The target is the HNHc domain containing protein from an uncultured Caudovirales phage.

Target sequence: MKRSTIRRTIKHKDPVTPGVRELVLKRDRGCIASRIGMPGLCGSQFGPSPYPTLEIDHVNNAGLGKRGPSTQENLVTLCGLHHRMKTEQGRIWRPKINDYLSELYSES

Starting nanobody, numbered sequentially along the chain: QVQLQESGGGLVQAGGSLRLSCAASGNLSRIILMGWYRQAPGKERELVASIVGRSLTNYADSVKGRFTISRDNAKNTVYLQMNSLKPEDTAVYYCAAIDLDIDVPYGLSGGNYDYWGQGTQVTVSS

Co-folded model of the target and the binder:
Amino acid sequence: MKRSTIRRTIKHKDPVTPGVRELVLKRDRGCIASRIGMPGLCGSQFGPSPYPTLEIDHVNNAGLGKRGPSTQENLVTLCGLHHRMKTEQGRIWRPKINDYLSELYSES
Amino acid sequence: QVQLQESGGGLVQAGGSLRLSCAASGNLSRIILMGWYRQAPGKERELVASIVGRSLTNYADSVKGRFTISRDNAKNTVYLQMNSLKPEDTAVYYCAAIDLDIDVPYGLSGGNYDYWGQGTQVTVSS
């Protein structure tokens, strides 16, 4: 029996579900940094590694400091190193990630 | 299953040009990403150029301005036009692709591409 009343389990109105996480990881086949011209080798938040960690990034915000939706159209896979780069340089990289998503979801 | 077949490699003098082709065939559904990689003897395989969808291209710094990736409108063939070739461009060139519509097994995500070609040798003499 799961609790629906709240208090303890409310963290996010729209968390990334395990199913959506798996779909995004499979869609991207790993870190998408090289597909959008992010420099450097993949790795973790601690530096380059032949075995990078993989993280899910919310690409666009909903305004007022809120994250955008936790749907596949607003999520990408980045390794820990490149995820930190996107967070620190979002003005540069967010538009390029959106170009990537636009290509994925455009009708051909 | 998809097969990738590279062609257009060969021996060329420095300063010359080659055009590589990669034809995808088989049970195609939606190939969204294609790319060219190269591997010289004793070196790691490296990205040369990639194209996502119809128009999102990226290049290694070492080839910018000299190489152009393009894709035909039918999405079955990608090209790499290589101009102003240098001896340092000598390598086996591989085509690779991702098909968004295949169901990849969970936990096998070590590789970034679903399909690889067999490679084509490019040799640039000085």

Everything said here about structure and binding is computed, with a structure prediction model scoring each modelled interface; nothing was measured.

Problem: Round 1 starts from the nanobody above and joins two mutations, S55G/P105L. Position 55 is in CDR2 and position 105 in CDR3. Does the pair help or hurt?

Solution: The double mutant is a much poorer predicted binder, so the incumbent stays. In the incumbent, Ser55 hydrogen bonds to the target's Glu103, while Pro105 only grazes the target's Lys26. The variant is not placed with confidence, so its new contacts cannot be read. Glycine has no side chain to replace serine's hydrogen bond, which may contribute, but the two mutations cannot be separated here.

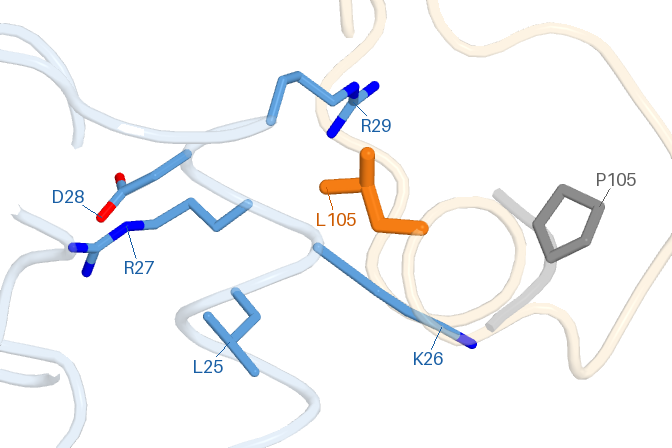
P105L, with the variant laid onto the earlier design's pose, near target residues Lys26 and Arg29 (old side chain gray, new one orange, target residues blue). Only one of the repeated predictions is pictured each time, with dashes for its possible hydrogen bonds; some don't hold up in repeat predictions, and the text doesn't count them.

Problem: Round 2 makes a single mutation late in CDR3, G111R. What does a long, positively charged side chain do here?

Solution: Predicted binding is essentially unchanged, and the incumbent is kept. Gly111 makes only slight contact with the target's Arg29, and Arg111 settles into no lasting contact with the target. Since arginine and Arg29 carry the same charge, little attraction between them would be expected.

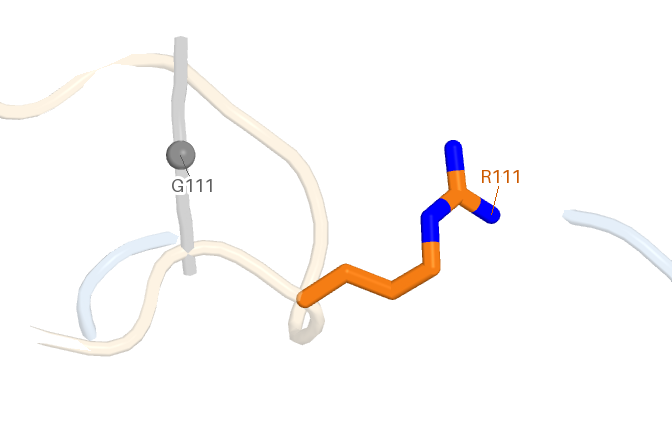
G111R, with the old binder laid onto the new pose; no target residue is close enough to be drawn.

Problem: Round 3 tests L100Q, in the middle of CDR3. Is a greasy side chain or a polar one of similar length preferred?

Solution: Neither, as far as the model can tell: predicted binding is unchanged and the incumbent stands. Leu100 rests against the target's Arg27, whereas Gln100 gives that up for a light touch on the target's Leu104. The contact with Arg27 probably contributes little.

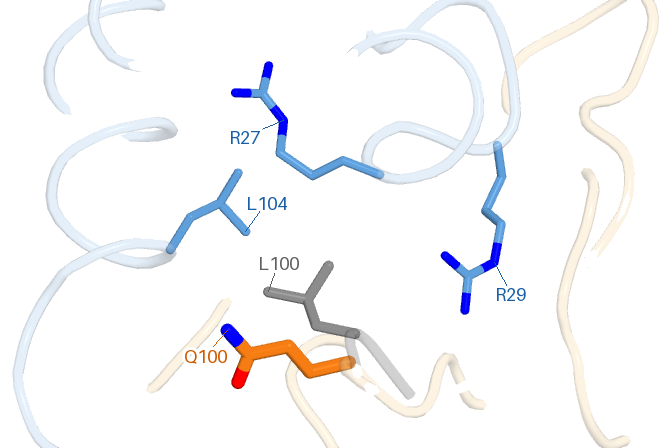
L100Q, near target residues Arg27, Arg29 and Leu104.

Problem: Round 4 turns to CDR2 with G53Y. Can the smallest residue give way to a large aromatic one?

Solution: Predicted binding is greatly reduced, and the mutation is dropped. Gly53 lies close to the target's Glu103 but hardly contacts it. With tyrosine the model no longer settles on a reliable arrangement, so no replacement contacts can be described. Tyrosine's size is a likely cause, as glycine leaves little room to spare so near the target.

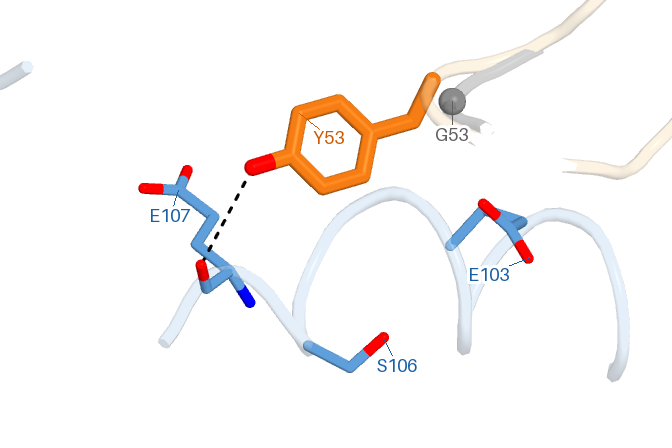
G53Y, near target residues Glu103, Ser106 and Glu107.

Problem: Round 5 pairs N58R, in CDR2, with G111P, in CDR3. How does the incumbent compare with this double mutant?

Solution: The incumbent remains ahead, because N58R/G111P is a much poorer predicted binder. Asn58's side chain hydrogen bonds to the backbone of the target's Arg35 and Gly37 and lies against Arg35 and Ile36. Gly111 has only its faint contact with Arg29. The variant's pose is too uncertain to show what replaces these. Placing arginine beside the target's Arg35 brings like charges together, a plausible part of the loss, though G111P may share the blame.

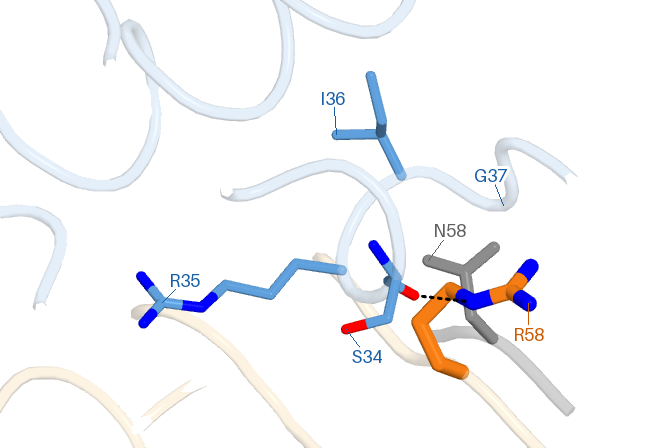
N58R, near target residues Ser34, Arg35, Ile36 and Gly37.

Problem: Round 6 returns to position 53 with G53N, a smaller and more polar choice than tyrosine. Does it fare differently?

Solution: It does, but without a gain: predicted binding is unchanged, and the incumbent keeps its glycine. Asn53 hydrogen bonds to the backbone of the target's Glu103 and to Ser106, and also lies against Glu103. Asparagine seems small enough to be tolerated where tyrosine is not. The contacts do not explain why the added hydrogen bonds bring no benefit.

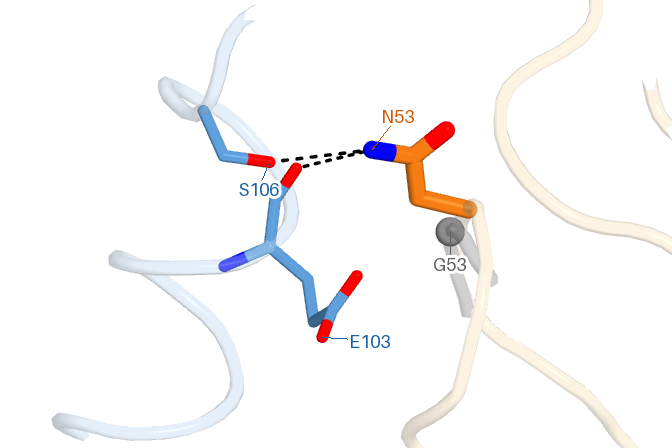
G53N, near target residues Glu103 and Ser106.

Problem: Round 7 combines L33I, in CDR1, with S109D, in CDR3. One mutation merely reshapes a greasy side chain; the other adds a negative charge. What is the net effect?

Solution: L33I/S109D is a better predicted binder and becomes the incumbent, so both mutations carry forward. Leu33 rests on the target's Arg35; Ile33 keeps that contact and adds Leu104. Ser109 has no lasting contact, while Asp109 reaches Cys42. Nearby, Val52 gains contact with Arg35, Tyr106 with Arg29, and Leu108 forms a backbone hydrogen bond with Cys31. The wider nonpolar contact at position 33 may help, but this round cannot divide the credit.

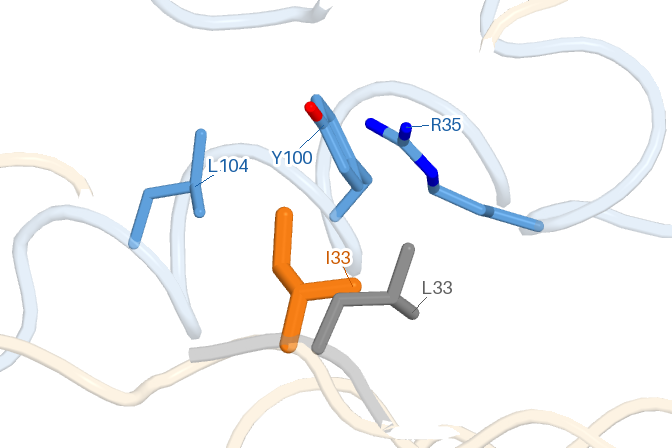
L33I, near target residues Arg35, Tyr100 and Leu104.

Problem: Round 8 makes the CDR2 mutation V52R. Will a positive charge be welcome where a small nonpolar side chain sits?

Solution: The mutant is a much poorer predicted binder and is not kept. Val52 nestles among the target's Arg35, Tyr100 and Glu103. The model cannot place the arginine variant dependably, so whether Arg52 reaches Glu103 is unknown. A long, charged side chain is probably a bad exchange for compact nonpolar contact.

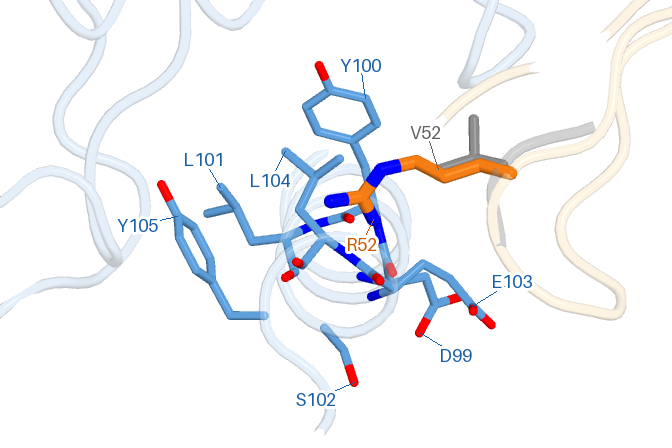
V52R, with the variant laid onto the earlier design's pose, near target residues Tyr100, Glu103 and Leu104.

Problem: Round 9 enlarges two CDR3 side chains at once, I98F/L108W. Does more aromatic surface mean better binding?

Solution: Not here: predicted binding is greatly reduced, and the incumbent stays. Both new residues actually widen their contacts. Phe98 keeps Arg29 and adds Arg35, while Trp108 keeps Pro52 and the backbone hydrogen bond with Cys31 and adds Cys42. Elsewhere, Ile33 loses Leu104, Val52 loses Glu103, and Gly110 loses a backbone hydrogen bond with Arg29. The added bulk may disturb these neighbors, though which mutation matters more is unresolved.

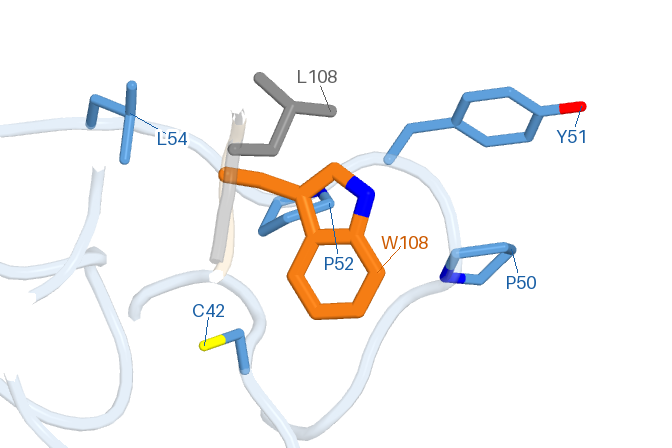
L108W, near target residues Cys42, Pro52 and Leu54.

Problem: Round 10 also changes two CDR3 positions, I98T/Y106W. One side chain becomes more polar, and the other trades one aromatic for a larger one. Where does this leave the binder?

Solution: I98T/Y106W is a much poorer predicted binder, and neither mutation is retained. Thr98 still contacts Arg29, as Ile98 does. Tyr106 lies against the target's Leu25, Lys26, Arg29 and Leu54; Trp106 keeps the first two and gains Glu22, but loses Arg29 and Leu54. Contacts from Ile33 to Leu104, and from Val52 and Asn58 to Arg35, also vanish. Tryptophan's larger size may fit this site less well, but the pairing leaves that uncertain.

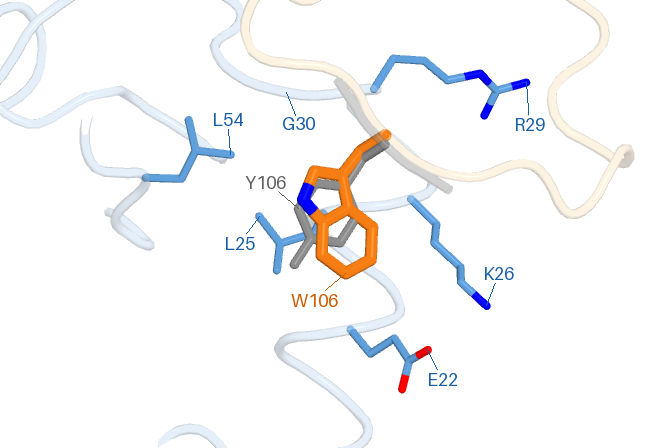
Y106W, near target residues Glu22, Leu25, Lys26, Arg29 and Leu54.

Problem: Round 11 makes one CDR3 mutation, G107I, giving a bare backbone position a branched nonpolar side chain. Is it accepted?

Solution: Predicted binding is improved, and G107I joins the incumbent. Residue 107 keeps its backbone hydrogen bond with the target's Arg29, and the new side chain itself has no recorded contact. Around it, Tyr106 gains a hydrogen bond to Glu22 and Leu108 gains contact with Cys42, while Gly110 loses its backbone hydrogen bond with Arg29. The benefit may therefore be indirect, through the polar contact Tyr106 gains.

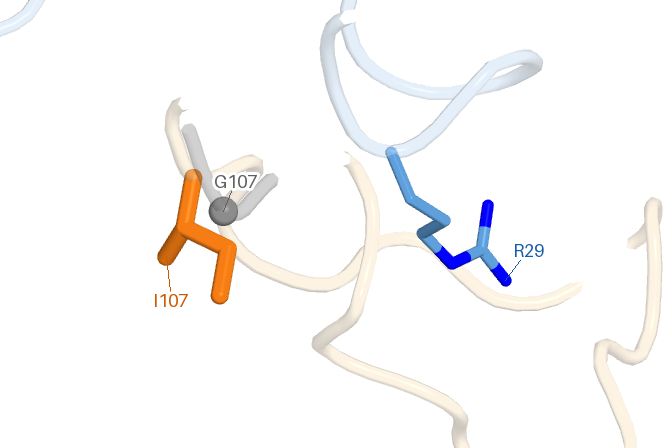
G107I, near target residue Arg29.

Problem: Round 12 joins I32F, in CDR1, to Y106W, in CDR3. Can a larger CDR1 side chain make this combination work?

Solution: No, the double mutant is a much poorer predicted binder, and the incumbent is unchanged. Phe32 does extend its contact from Leu104 to Tyr100 and Glu103. Trp106, however, merely brushes Glu22, where Tyr106 hydrogen bonds to Glu22 and lies against Leu25, Lys26, Arg29 and Leu54. Ile33, Asp103 and Ile107 each lose a contact too, although Gly111 gains a backbone hydrogen bond with Arg29. Losing tyrosine's polar hydroxyl may matter, but I32F was not tested alone.

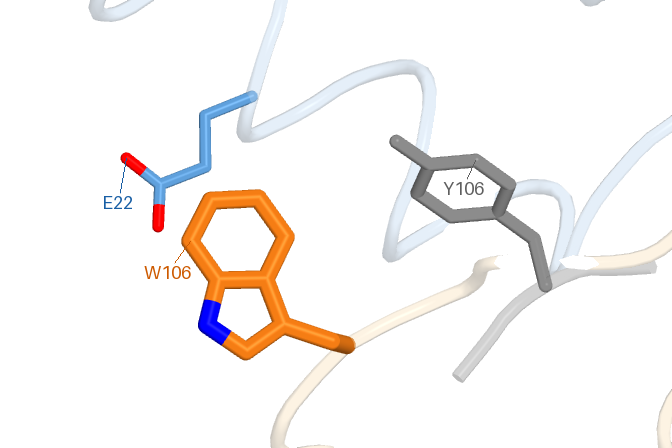
Y106W, with the old binder laid onto the new pose, near target residue Glu22.

Problem: Round 13 alters two more CDR3 positions, D99W/I102Q. What follows when an acid becomes a large aromatic and a nonpolar residue becomes polar?

Solution: Predicted binding is greatly reduced, so both mutations are discarded. Residue 99 hydrogen bonds to Arg29 through its backbone before and after. Ile102 does the same, but Gln102 has no lasting target contact. Ile33 loses Leu104, Val52 loses Arg35, and Asp103 loses its packing against Lys26; Leu56 gains Glu103. Replacing a negative charge near the positive Arg29 may be unfavorable, but the cause could lie with either mutation.

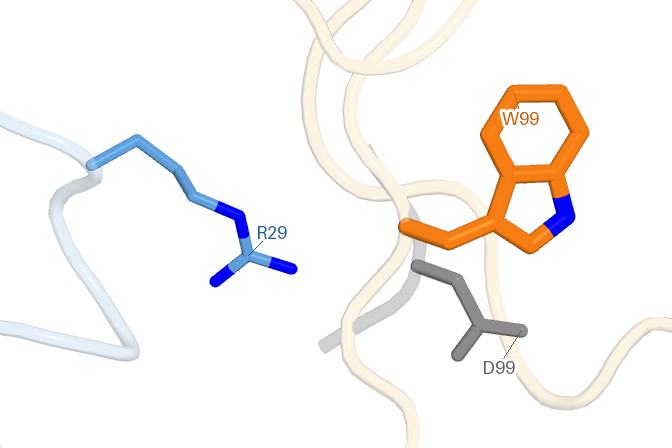
D99W, near target residue Arg29.

Problem: Round 14 combines I33L, in CDR1, with V52E, in CDR2. The first restores the starting residue, and the second introduces a negative charge. How does the pair rank?

Solution: I33L/V52E is a much poorer predicted binder, and the incumbent holds. Ile33 contacts Arg35 and Leu104, while Val52 contacts Arg35, Tyr100 and Glu103. The variant's interface is not modelled reliably enough to compare. Glutamate, like arginine before it, puts charge in place of a nonpolar side chain, a probable handicap, but I33L could also contribute.

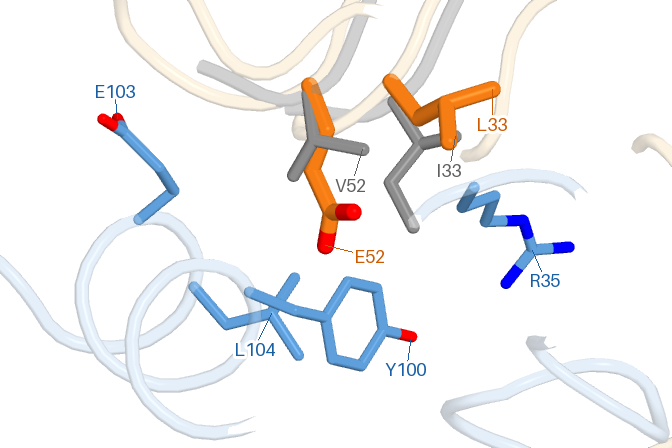
V52E and I33L, with the variant laid onto the earlier design's pose, near target residues Arg35, Tyr100, Glu103 and Leu104.

Problem: Round 15 revisits CDR2 with N58T. Can one small polar side chain stand in for another?

Solution: It can, since predicted binding is unchanged; the incumbent nonetheless keeps asparagine. Asn58 hydrogen bonds to the backbone of Arg35 and Gly37, whereas Thr58 hydrogen bonds to the backbone of Ser34 and lies against Ser34, Arg35, Ile36 and Gly37. Both residues are uncharged and polar, which probably lets either one suit this stretch of the target.

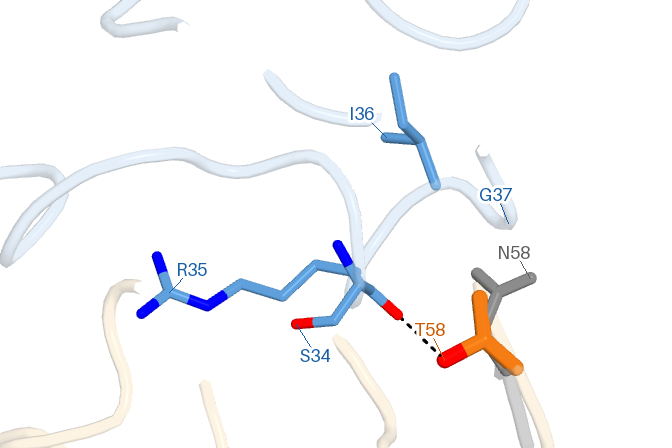
N58T, near target residues Ser34, Arg35, Ile36 and Gly37.

Problem: Round 16 changes position 105 of CDR3 alone, with P105W. Does a large aromatic find something to hold?

Solution: P105W is a poorer predicted binder, and the incumbent keeps proline. Pro105 has a marginal contact with Arg29, and Trp105 has an equally marginal one with Lys26. Val104 gains Lys26, but Asp103 and Tyr106 lose their packing against it, and Tyr106 also loses its hydrogen bond to Glu22. The bulky side chain probably displaces better contacts without supplying its own.

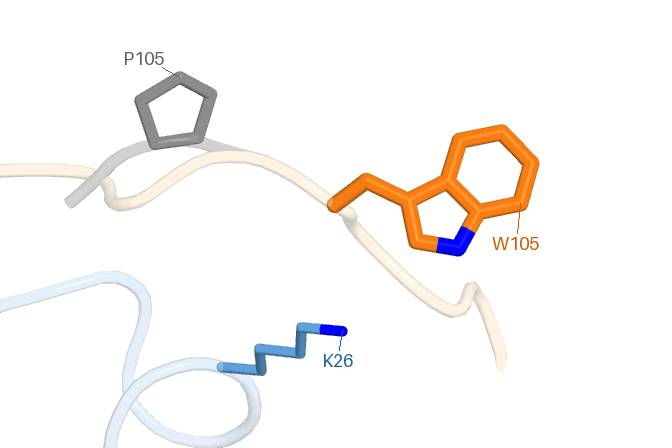
P105W, with the old binder laid onto the new pose, near target residue Lys26.

Problem: Round 17 tests I33L by itself in CDR1. How much does the shape of this nonpolar side chain matter?

Solution: Enough to show: predicted binding is reduced, and isoleucine stays in the incumbent. Ile33 touches both Arg35 and Leu104, but Leu33 keeps only Arg35. The lost nonpolar contact with Leu104 is a reasonable explanation. This result also suggests that L33I contributed to the gain in round 7.

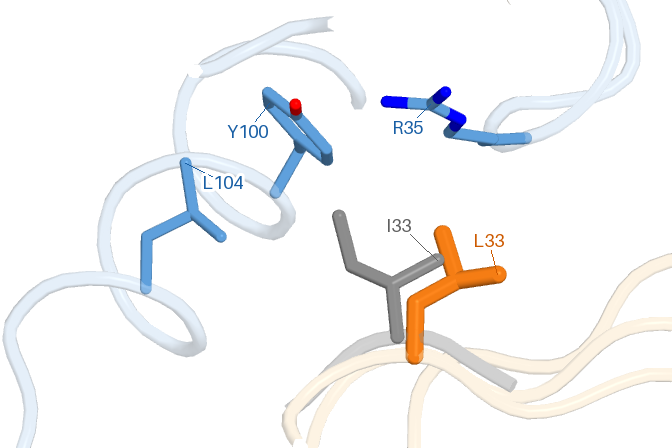
I33L, near target residues Arg35, Tyr100 and Leu104.

Problem: Round 18 pairs two modest CDR3 mutations, I102L/V104T. Can such small changes shift the prediction?

Solution: They can: the double mutant is a better predicted binder, and both mutations enter the incumbent. Ile102 has a backbone hydrogen bond to Arg29, while Leu102 makes only passing contact with it. Residue 104 lies against Arg29 as either valine or threonine. These contacts do not explain the gain, and the pair was not separated.

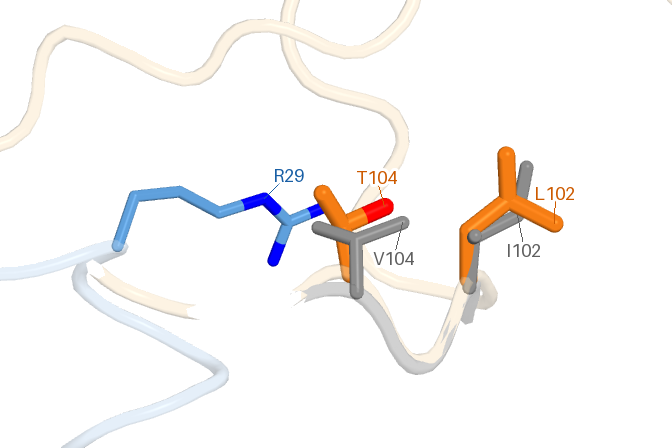
V104T and I102L, near target residue Arg29.

The overall best design is therefore the one from round 18, carrying L33I/I102L/V104T/G107I/S109D. It is a much better predicted binder than the starting nanobody.

Final nanobody sequence: QVQLQESGGGLVQAGGSLRLSCAASGNLSRIIIMGWYRQAPGKERELVASIVGRSLTNYADSVKGRFTISRDNAKNTVYLQMNSLKPEDTAVYYCAAIDLDLDTPYILDGGNYDYWGQGTQVTVSS

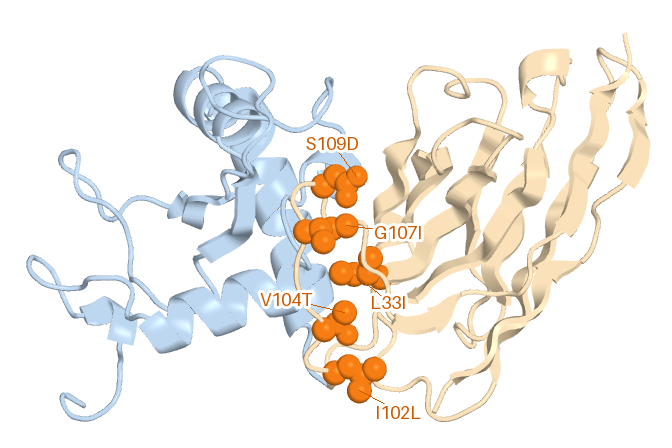
The whole final complex, with the target pale blue, the binder pale orange, and the side chains that differ from the start shown as orange spheres.

What the predictions favor is a binder that fits closely around the target's Arg29, Arg35 and the helix residues Tyr100, Glu103 and Leu104. In CDR1, position 33 favors isoleucine, which reaches both Arg35 and Leu104. In CDR2, position 52 favors compact, nonpolar valine: arginine does much worse alone, and glutamate does so alongside I33L. Position 58 favors a small, uncharged polar residue, either asparagine or threonine; arginine fares badly, though only in a pair. Position 53 tolerates glycine or asparagine but not tyrosine.

In CDR3, Tyr106 contacts Glu22, Leu25, Lys26, Arg29 and Leu54, and both pairs containing tryptophan there do much worse. Isoleucine at 107 helps on its own. Asp109, Leu102 and Thr104 arrive in favorable pairs, so their separate value is unknown. Asp103 and Asp114 form salt bridges with Lys26 and Arg29, respectively. Neither was varied, but negative charge suits these positive partners.

The main thing to avoid is bulk added for its own sake. Tyrosine at 53 and tryptophan at 105 both lower predicted binding alone, and the pairs that enlarge positions 98 and 108, or position 99, also fare badly. More contact at a mutated residue is not enough if its neighbors lose theirs. Positions 100 and 111 appear less demanding, since L100Q and G111R change little, although G111P remains untested by itself.